Researcher: We have a nanobody and its target, a JmjC domain-containing protein from Bdellovibrio.

The target sequence is: MKAYNIFLKDVVLPSSNDLKNHASINESFASRIRHIETNESNFIHSSECSATSTWAFTSVEKEFESVKTACNLLSELLKKRVQCNAYWTPAHQQGLPAHYDLHDVYVIQIEGSKRWKTWMPFRKSATYETLLIDEKENLPNWTSKMPARRLVLRYRDCLYLPTGMPHECIATEEDSFHYSFGIYND

The starting nanobody is: EVQLVESGGGLVQAGGSLRLSCAASGFTISEDLTYWYRQAPGKEREWVAAIDNAGSTGYADSVKGRFTISRDNSKNTVYLQMNSLKPEDTAVYYCNVLEYNKGQRGPDYWGQGTQVTVSS

Predicted starting complex, target first:
């Protein structure tokens, strides 16, 4: 884990404005953006971007050579397939609810800062089948009752999230931008 | 543009059947988790049926054996077959999709709802 922090330390990754500007002229990339509204803990897709919307950019490595290079470096180091998403969140806002993913995630903070909560996993093996009940029942119960580990990611801070580890995050007083590298164990 | 559109609701006599449809556009529903929820007047919204990307299903106890959730990937549509309907099944039925893009959690999508009314 520590070794690939070194590999990404000197890689120059695109800014949030680079991604937003590219989306304004590239329909394929624009179609892979999700605007997420948080309203009284409702984390729903919005067809309209607002001042409180989180922007979720999917498969950024398909659009930017520097991101593809970072994916390839991680892939060679880990001997696993790597894909990259990015998230821009306005100050004080939260994008997605507490959730877990079905692959490992490596986060690097690029702009602003973000407050993270993580919880110990409660699944031996996380699958789409386990998600079916977990997303609506078990996960909300787990995260409301179990203590969270809390940390703040600032410029170039990294966080590793194993498959099945519940997590959520909220932007601080600054707009937040981070990359999430999906690391597949297939 | 991402949309979920429910259809197939209506008025039906107790013991009857209806099939609800939830048609998705702007994303691939077969990669996601889909839930049918319902909300009766004066009650909280409750889930009734769920289907994952591999076709595994789950049901609330109140509808087991009477409701069947299914998916047609070629039409990007999820269905709820409701048999042996009871007046207690009267509610607005909502489609909810949790996007999981290759295992990574995305946002929720909700349809507008479709009314089901079961007369005695």
């Amino acid at each position: 884990m520590k070794a690939y922090n070194i590999f990404l330390k000197d890689v120059v990754l695109p800014s949030s404005n680079d991604l937003k500007n590219h989306a304004s002229i590239n329909e394929s990339f624009a179609s892979r953006i999700r605007h997420i509204e948080t309203n009284e803990s409702n984390f729903i897709h919005s067809s309209e971007c607002s001042a409180t919307s989180t922007w979720a950019f999917t498969s950024v490595e398909k659009e930017f050579e520097s991101v593809k290079t970072a994916c390839n470096l991680l892939s060679e180091l880990l001997k696993k397939r790597v894909q990259c998403n990015a998230y821009w969140t306005p100050a004080h806002q939260q994008g997605l609810p507490a959730h877990y993913d079905l692959h490992d995630v490596y986060v690097i903070q690029i702009e602003g800062s973000k407050r993270w909560k993580t919880w110990m996993p409660f699944r031996k093996s996380a699958t789409y089948e386990t998600l079916l009940i977990d997303e609506k029942e078990n996960l909300p119960n787990w995260t409301s009752k179990m203590p969270a580990r809390r940390l703040v990611l600032r410029y170039r801070d990294c966080l590793y999230l194993p498959t099945g580890m519940p997590h959520e995050c909220i932007a601080t007083e600054e707009d937040s931008f981070h990359y999430s590298f999906g690391i597949y164990n297939d | 543009e991402v949309q979920l559109v429910e259809s197939g609701g209506g008025l039906v006599q107790a013991g009857g059947s209806l099939r609800l449809s939830c048609a998705a556009s702007g994303f691939t529903i077969s990669e996601d988790l889909t839930y049918w929820y319902r909300q009766a007047p004066g009650k909280e919204r409750e889930w009734v049926a769920a289907i994952d990307n591999a076709g595994s299903t789950g049901y609330a106890d109140s509808v087991k054996g009477r409701f069947t959730i299914s998916r047609d990937n070629s039409k990007n549509t999820v269905y709820l077959q409701m048999n042996s309907l009871k007046p207690e099944d009267t509610a607005v039925y909502y489609c909810n999709v949790l996007e999981y893009n290759k295992g990574q959690r995305g946002p929720d999508y909700w349809g507008q709802g479709t009314q089901v009314t079961v007369s005695s």

How does it sit?

Modeller: The structures and the direction of every binding change are computed, with no measurement to confirm them. Numbering runs sequentially along each chain and follows no antibody scheme.

The binder's CDR1, CDR2 and framework Trp47 cover a helical stretch of the target, from Tyr128 to Glu137. CDR3 reaches from there across the target loop around His99 to His103, and on to strands carrying Arg34, Ile36 and Phe43 to His45.

Researcher: What happens with P107T/D108W in CDR3?

Modeller: The modelled interaction gets much weaker. Binder Pro107 rests against target Arg34, Ile36 and His45, while binder Asp108 makes backbone hydrogen bonds with target Phe43 and His45. The variant has no reliable pose. Losing proline's rigidity or adding tryptophan's bulk could disturb this pairing, but the trial cannot separate them.

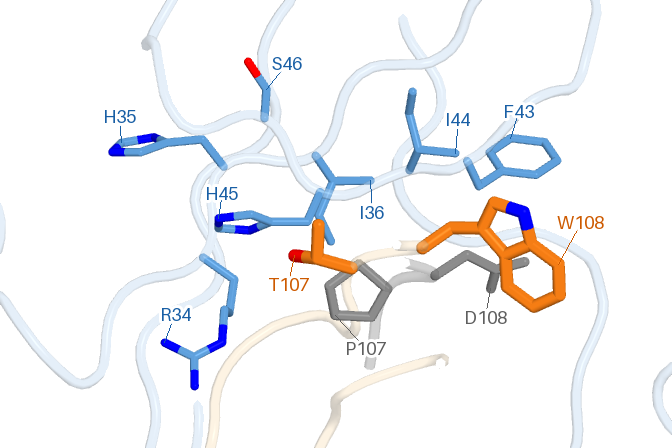
P107T/D108W overlaid on the earlier pose near target Arg34, Ile36, Phe43 and His45, with old side chains gray, new ones orange and target residues blue. These views use one predicted model apiece and draw its polar contacts as dashes; the text follows the consensus of the predictions, so the two can differ.

Researcher: And Y35F/Y100F?

Modeller: That pair is computed to be strongly unfavorable. Binder Tyr35, in CDR1, hydrogen-bonds to the backbone of target Leu132. Binder Tyr100, in CDR3, bonds to target Glu135 and the backbone of the target's own Tyr100. Phenylalanine keeps the rings, yet no dependable pose emerges, suggesting that at least one hydroxyl matters.

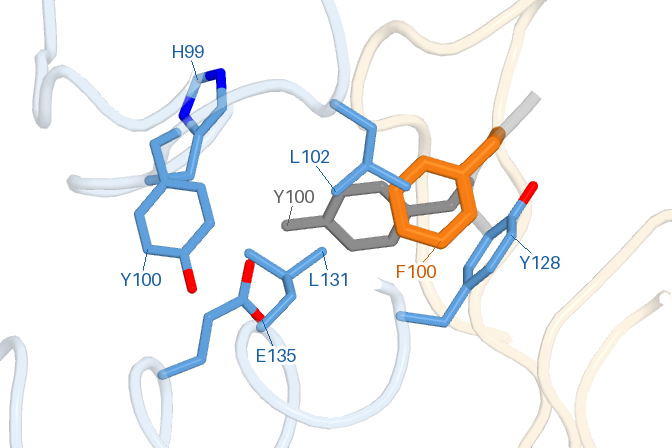
Y100F beside target Tyr100, Tyr128, Leu131 and Glu135.

Researcher: What about S56R/N101D?

Modeller: It is expected to enhance affinity and becomes the working design. In CDR2, binder Arg56 lies against target Glu129, as the serine did. In CDR3, binder Asn101 grazes target Thr58 and Tyr184, whereas aspartate grazes only Thr58. A positive charge near Glu129 plausibly helps, but no salt bridge appears here, and neither edit can take sole credit.

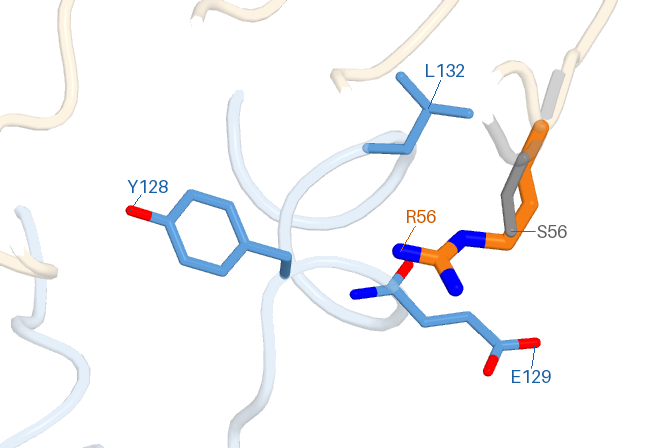
S56R near target Tyr128, Glu129 and Leu132.

Researcher: How does Y35L/Y109Q compare with that?

Modeller: It is expected to be a much weaker binder. Binder Tyr35 normally leans on target Leu132 and Lys136, and binder Tyr109, in CDR3, on target His45. Both rings go, along with Tyr35's hydrogen bond, and the binder's placement becomes uncertain. Either loss could be responsible.

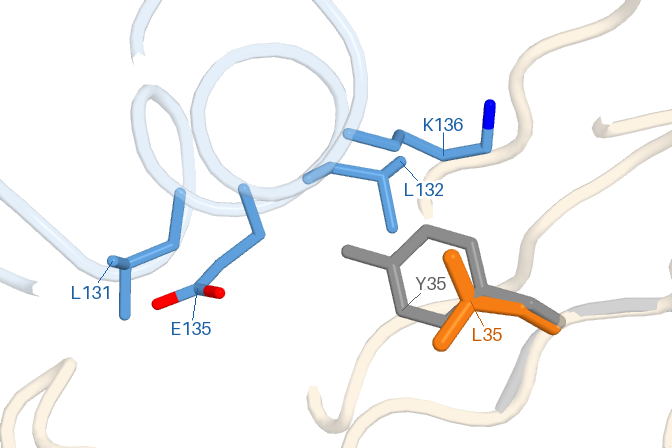
Y35L overlaid on the earlier pose near target Leu132 and Lys136.

Researcher: What does L33V do?

Modeller: It is predicted to be very harmful. Binder Leu33, in CDR1, nestles against target Leu131 and Leu132, and with valine no convincing pose is found. Valine is also hydrophobic, but is shorter and branches nearer the backbone, so it may fail to reach those leucines.

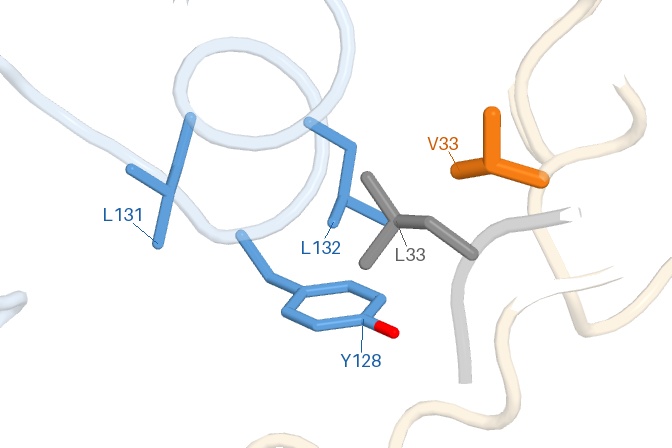
L33V beside target Tyr128, Leu131 and Leu132.

Researcher: And I51L, in CDR2?

Modeller: That edit is predicted to be harmless, with no clear gain, so it is not kept. Either side chain only brushes target Leu132, which may explain why the swap matters little.

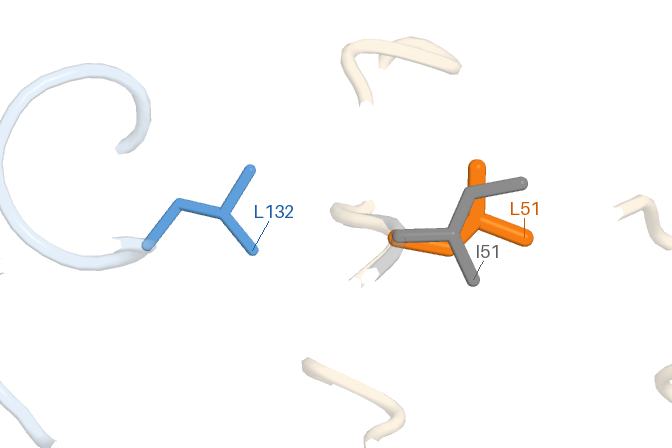
I51L near target Leu132.

Researcher: What comes of G106R/P107I?

Modeller: The pair is expected to reduce affinity sharply. In CDR3, binder Gly106 skims target Leu96, and binder Pro107 now sits against target Ile44 as well as Arg34, Ile36 and His45. The variant cannot be placed reliably. Glycine and proline both shape the backbone in unusual ways, so either replacement might distort the loop.

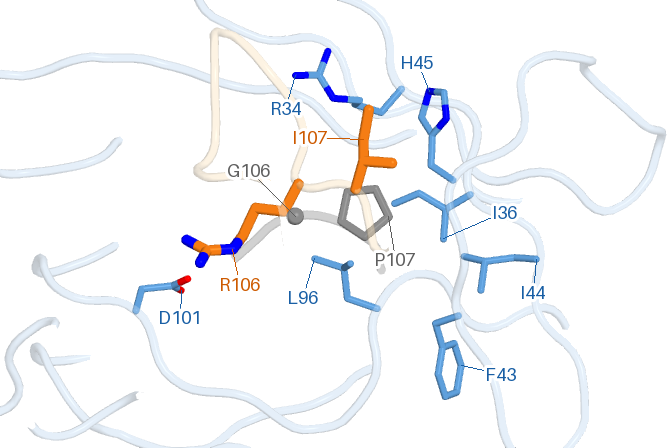
G106R/P107I overlaid on the earlier pose near target Arg34, Ile36, His45 and Leu96.

Researcher: How about G58T, in CDR2?

Modeller: The modelled interaction stays about the same, and the working design keeps its glycine. Threonine settles against target Leu132 and Ile133, which glycine hardly reaches. There appears to be room here, but this extra packing brings no clear predicted benefit.

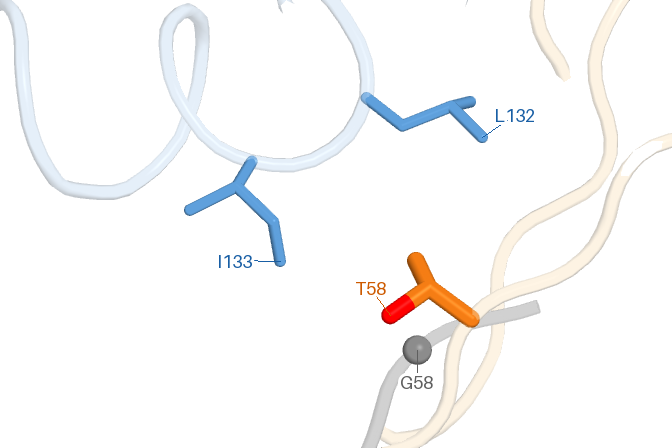
G58T beside target Leu132 and Ile133.

Researcher: What does Y35M give?

Modeller: It is computed to be highly unfavorable. Methionine can offer neither binder Tyr35's flat ring against target Leu132 and Lys136 nor its hydroxyl for the Leu132 backbone, and no trustworthy pose remains. This edit isolates the position, and together with the phenylalanine and leucine variants it suggests that hydrophobic bulk alone is insufficient.

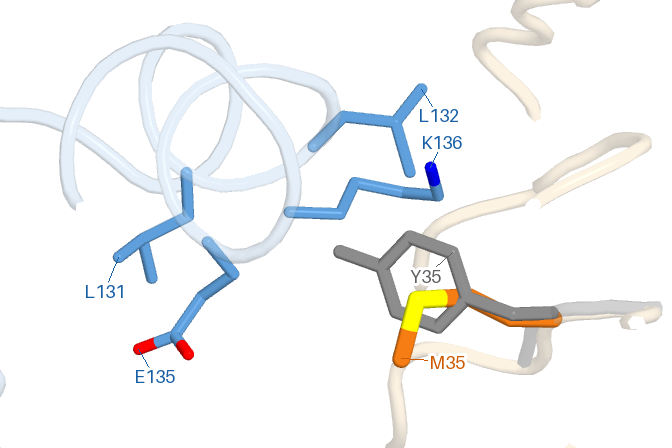
Y35M overlaid on the earlier pose near target Leu132 and Lys136.

Researcher: And R56A/P107L?

Modeller: The modelled interaction gets far weaker. Alanine removes the long, positive binder side chain beside target Glu129, while leucine replaces the proline ring against the target strands. With no reliable pose and edits at separate patches, the cost cannot be divided between them.

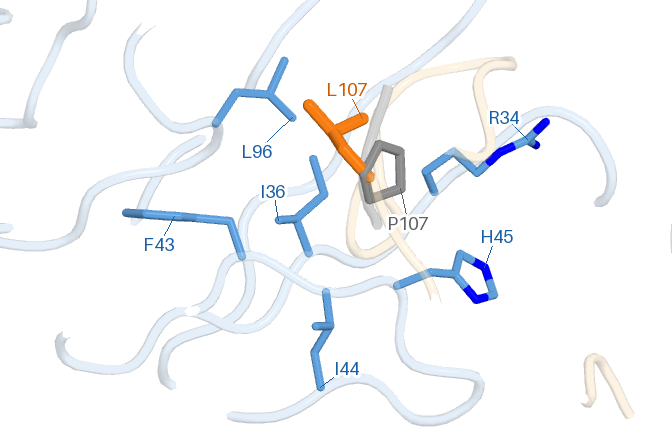
P107L overlaid on the earlier pose near target Arg34, Ile36, Ile44 and His45.

Researcher: What happens with G106H?

Modeller: A much weaker binder is expected. Binder Gly106 has only glancing contact with target Leu96, so lost contacts hardly explain why the histidine variant finds no clear pose. The loop may need glycine's flexibility or lack room for a large side chain, which would also fit the earlier arginine variant.

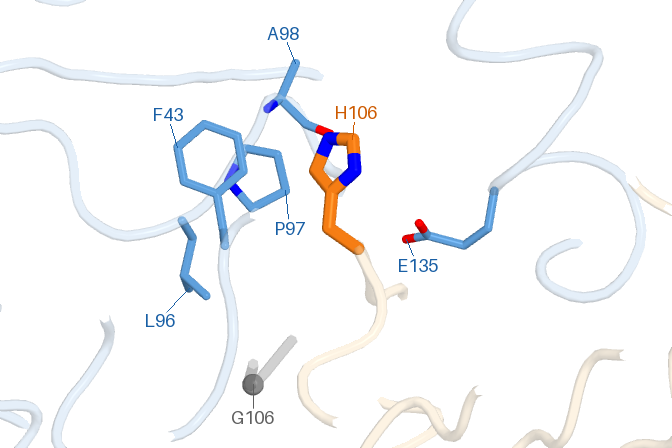
G106H overlaid on the earlier pose near target Phe43, Leu96 and Pro97.

Researcher: What about I51L/D108V?

Modeller: Together they are predicted to be very harmful, leaving the pose uncertain. I51L alone changes little, so suspicion falls on D108V. Binder Asp108 holds target Phe43 and His45 through its backbone, which valine could also do in principle. Aspartate may therefore support the local conformation, though the contacts do not show how.

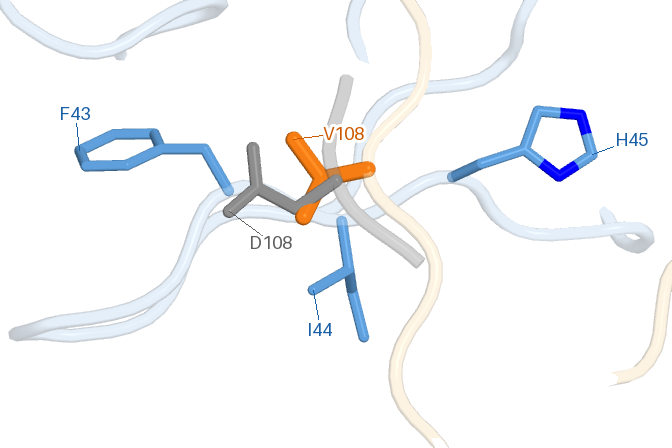
D108V overlaid on the earlier pose near target Phe43, Ile44 and His45.

Researcher: And P107G?

Modeller: It is expected to reduce affinity greatly. Glycine removes the binder ring that fits against target Arg34, Ile36, Ile44 and His45, and the variant has no dependable placement. Proline probably supplies both fit and rigidity, a reading consistent with the threonine, isoleucine and leucine variants, although those carry other edits.

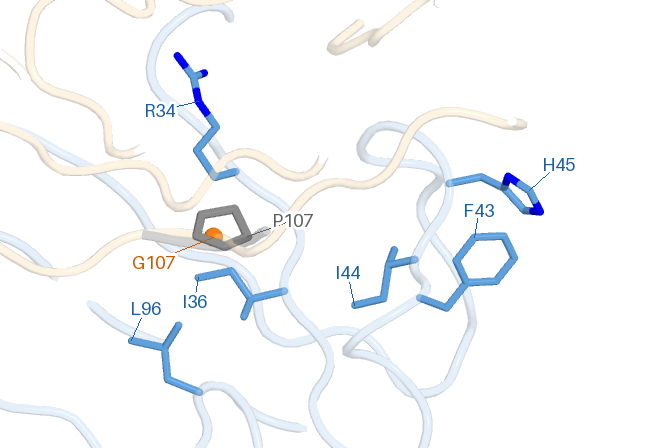
P107G beside target Arg34, Ile36, Ile44 and His45.

Researcher: How does D52E, in CDR2, fare?

Modeller: It is computed to be roughly neutral and is not carried forward. In the working design, binder Asp52 just brushes target Tyr128, Glu129 and Leu132. The longer glutamate presses against Tyr128 and Leu132. Binder Leu33 also reaches target Tyr128, binder Tyr35 bonds to the target Leu131 backbone, and binder Arg56 forms a salt bridge with target Glu129. These additions do not explain the flat outcome.

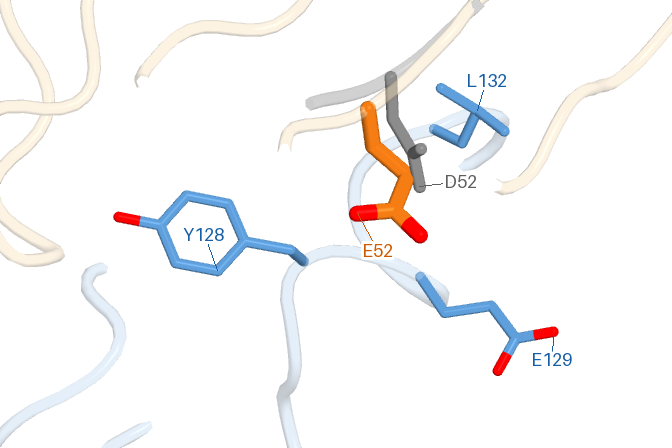
D52E near target Tyr128, Glu129 and Leu132.

Researcher: What about D52G/R105L?

Modeller: That combination is computed to be strongly unfavorable, with no credible pose. Binder Arg105, in CDR3, lies along target Pro97 and His99, bonds through its backbone to target Asp101, and forms a salt bridge with target Glu135. Leucine cannot supply that charge. This seems a greater loss than binder Asp52's light contacts, but neither edit is isolated.

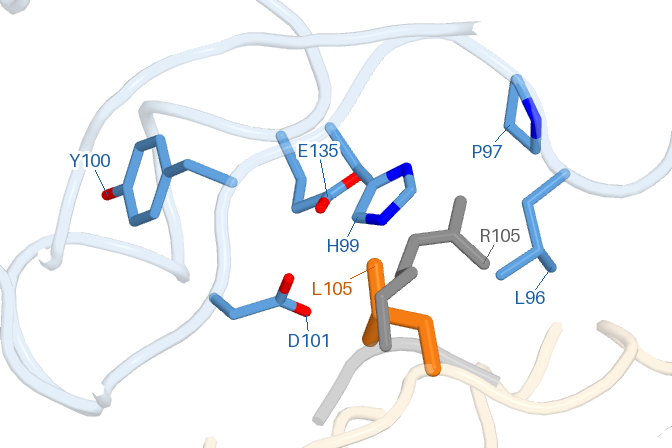
R105L overlaid on the earlier pose near target Pro97, His99, Asp101 and Glu135.

Researcher: What does G58R do?

Modeller: The modelled interaction gets stronger, and the edit joins the working design. Where glycine makes little contact, binder Arg58 lies across target Leu132 and Ile133 and forms a salt bridge with target Glu129. Binder Arg56 now bridges to Glu129 too, and binder Gln104 hydrogen-bonds to target His103. Meanwhile, binder Tyr100 loses its hydrogen bonds with target Tyr100 and Tyr128 and its packing against Glu135. Threonine covers the same hydrophobic pair without a clear gain, so arginine's charge and reach probably make the difference.

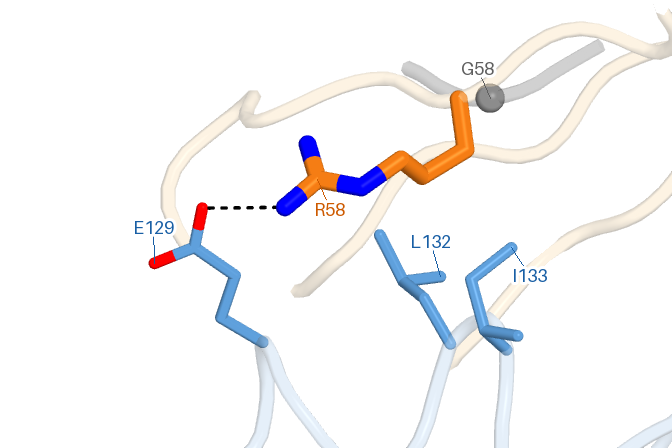
G58R beside target Glu129, Leu132 and Ile133.

Researcher: And I51Y/G103W?

Modeller: It is expected to be a far weaker binder. Binder Tyr51, like isoleucine, only grazes target Leu132. In CDR3, binder Trp103 keeps glycine's backbone bond with target Leu102 and adds packing against Leu102, His103, Tyr128 and Tyr184, but loses the hydrogen bond to Tyr128. Binder Arg105 gains contact with target Pro97. Tryptophan might strain the loop, or tyrosine might disturb CDR2, but the contacts do not settle it.

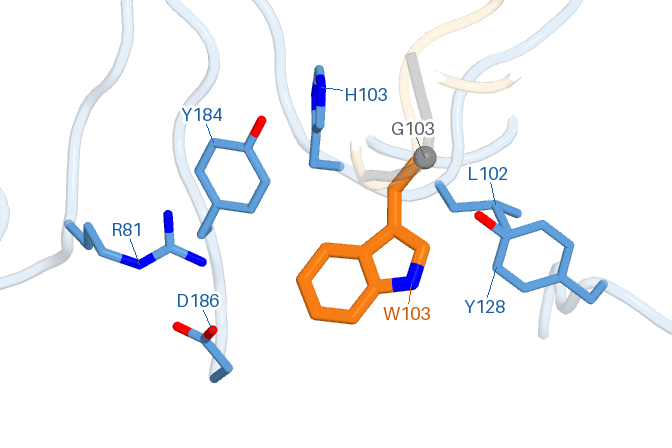
G103W among target Leu102, His103, Tyr128 and Tyr184.

Researcher: Which design is best overall?

Modeller: The working design carrying S56R/G58R/N101D, which is expected to be a much stronger binder than the start and has a confidently modelled interface.

Its sequence is: EVQLVESGGGLVQAGGSLRLSCAASGFTISEDLTYWYRQAPGKEREWVAAIDNAGRTRYADSVKGRFTISRDNSKNTVYLQMNSLKPEDTAVYYCNVLEYDKGQRGPDYWGQGTQVTVSS

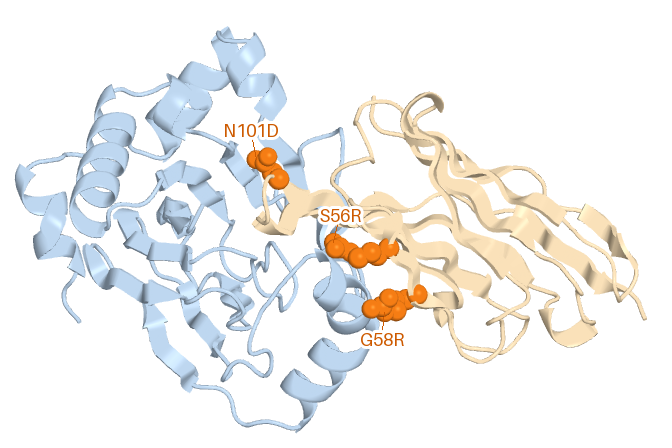
The whole final complex, with the target pale blue, the binder pale orange and side chains that differ from the start as orange spheres.

Researcher: What does this target want from a binder?

Modeller: Along the target's helical stretch, the predictions favor long, positive side chains near Glu129, most clearly binder Arg58, with Arg56 alongside. They favor binder Leu33 against target Leu131 and Leu132, and binder Tyr35, whose ring packs there while its hydroxyl reaches the target backbone. Binder Tyr100 and Arg105 provide polar partners for target Glu135, although the evidence for them comes from paired edits.

At the target strands, the predictions favor keeping binder Gly106, Pro107 and probably Asp108, which appear to shape CDR3 for backbone pairing with target Phe43 and His45. Binder positions 51 and 52 tolerate the conservative swaps tried. Avoid shortening Leu33, replacing Tyr35 with a purely hydrophobic residue, giving up Pro107 or adding bulk at Gly106, and be wary of bulk at Gly103. Extra contact alone does not reliably improve predicted binding.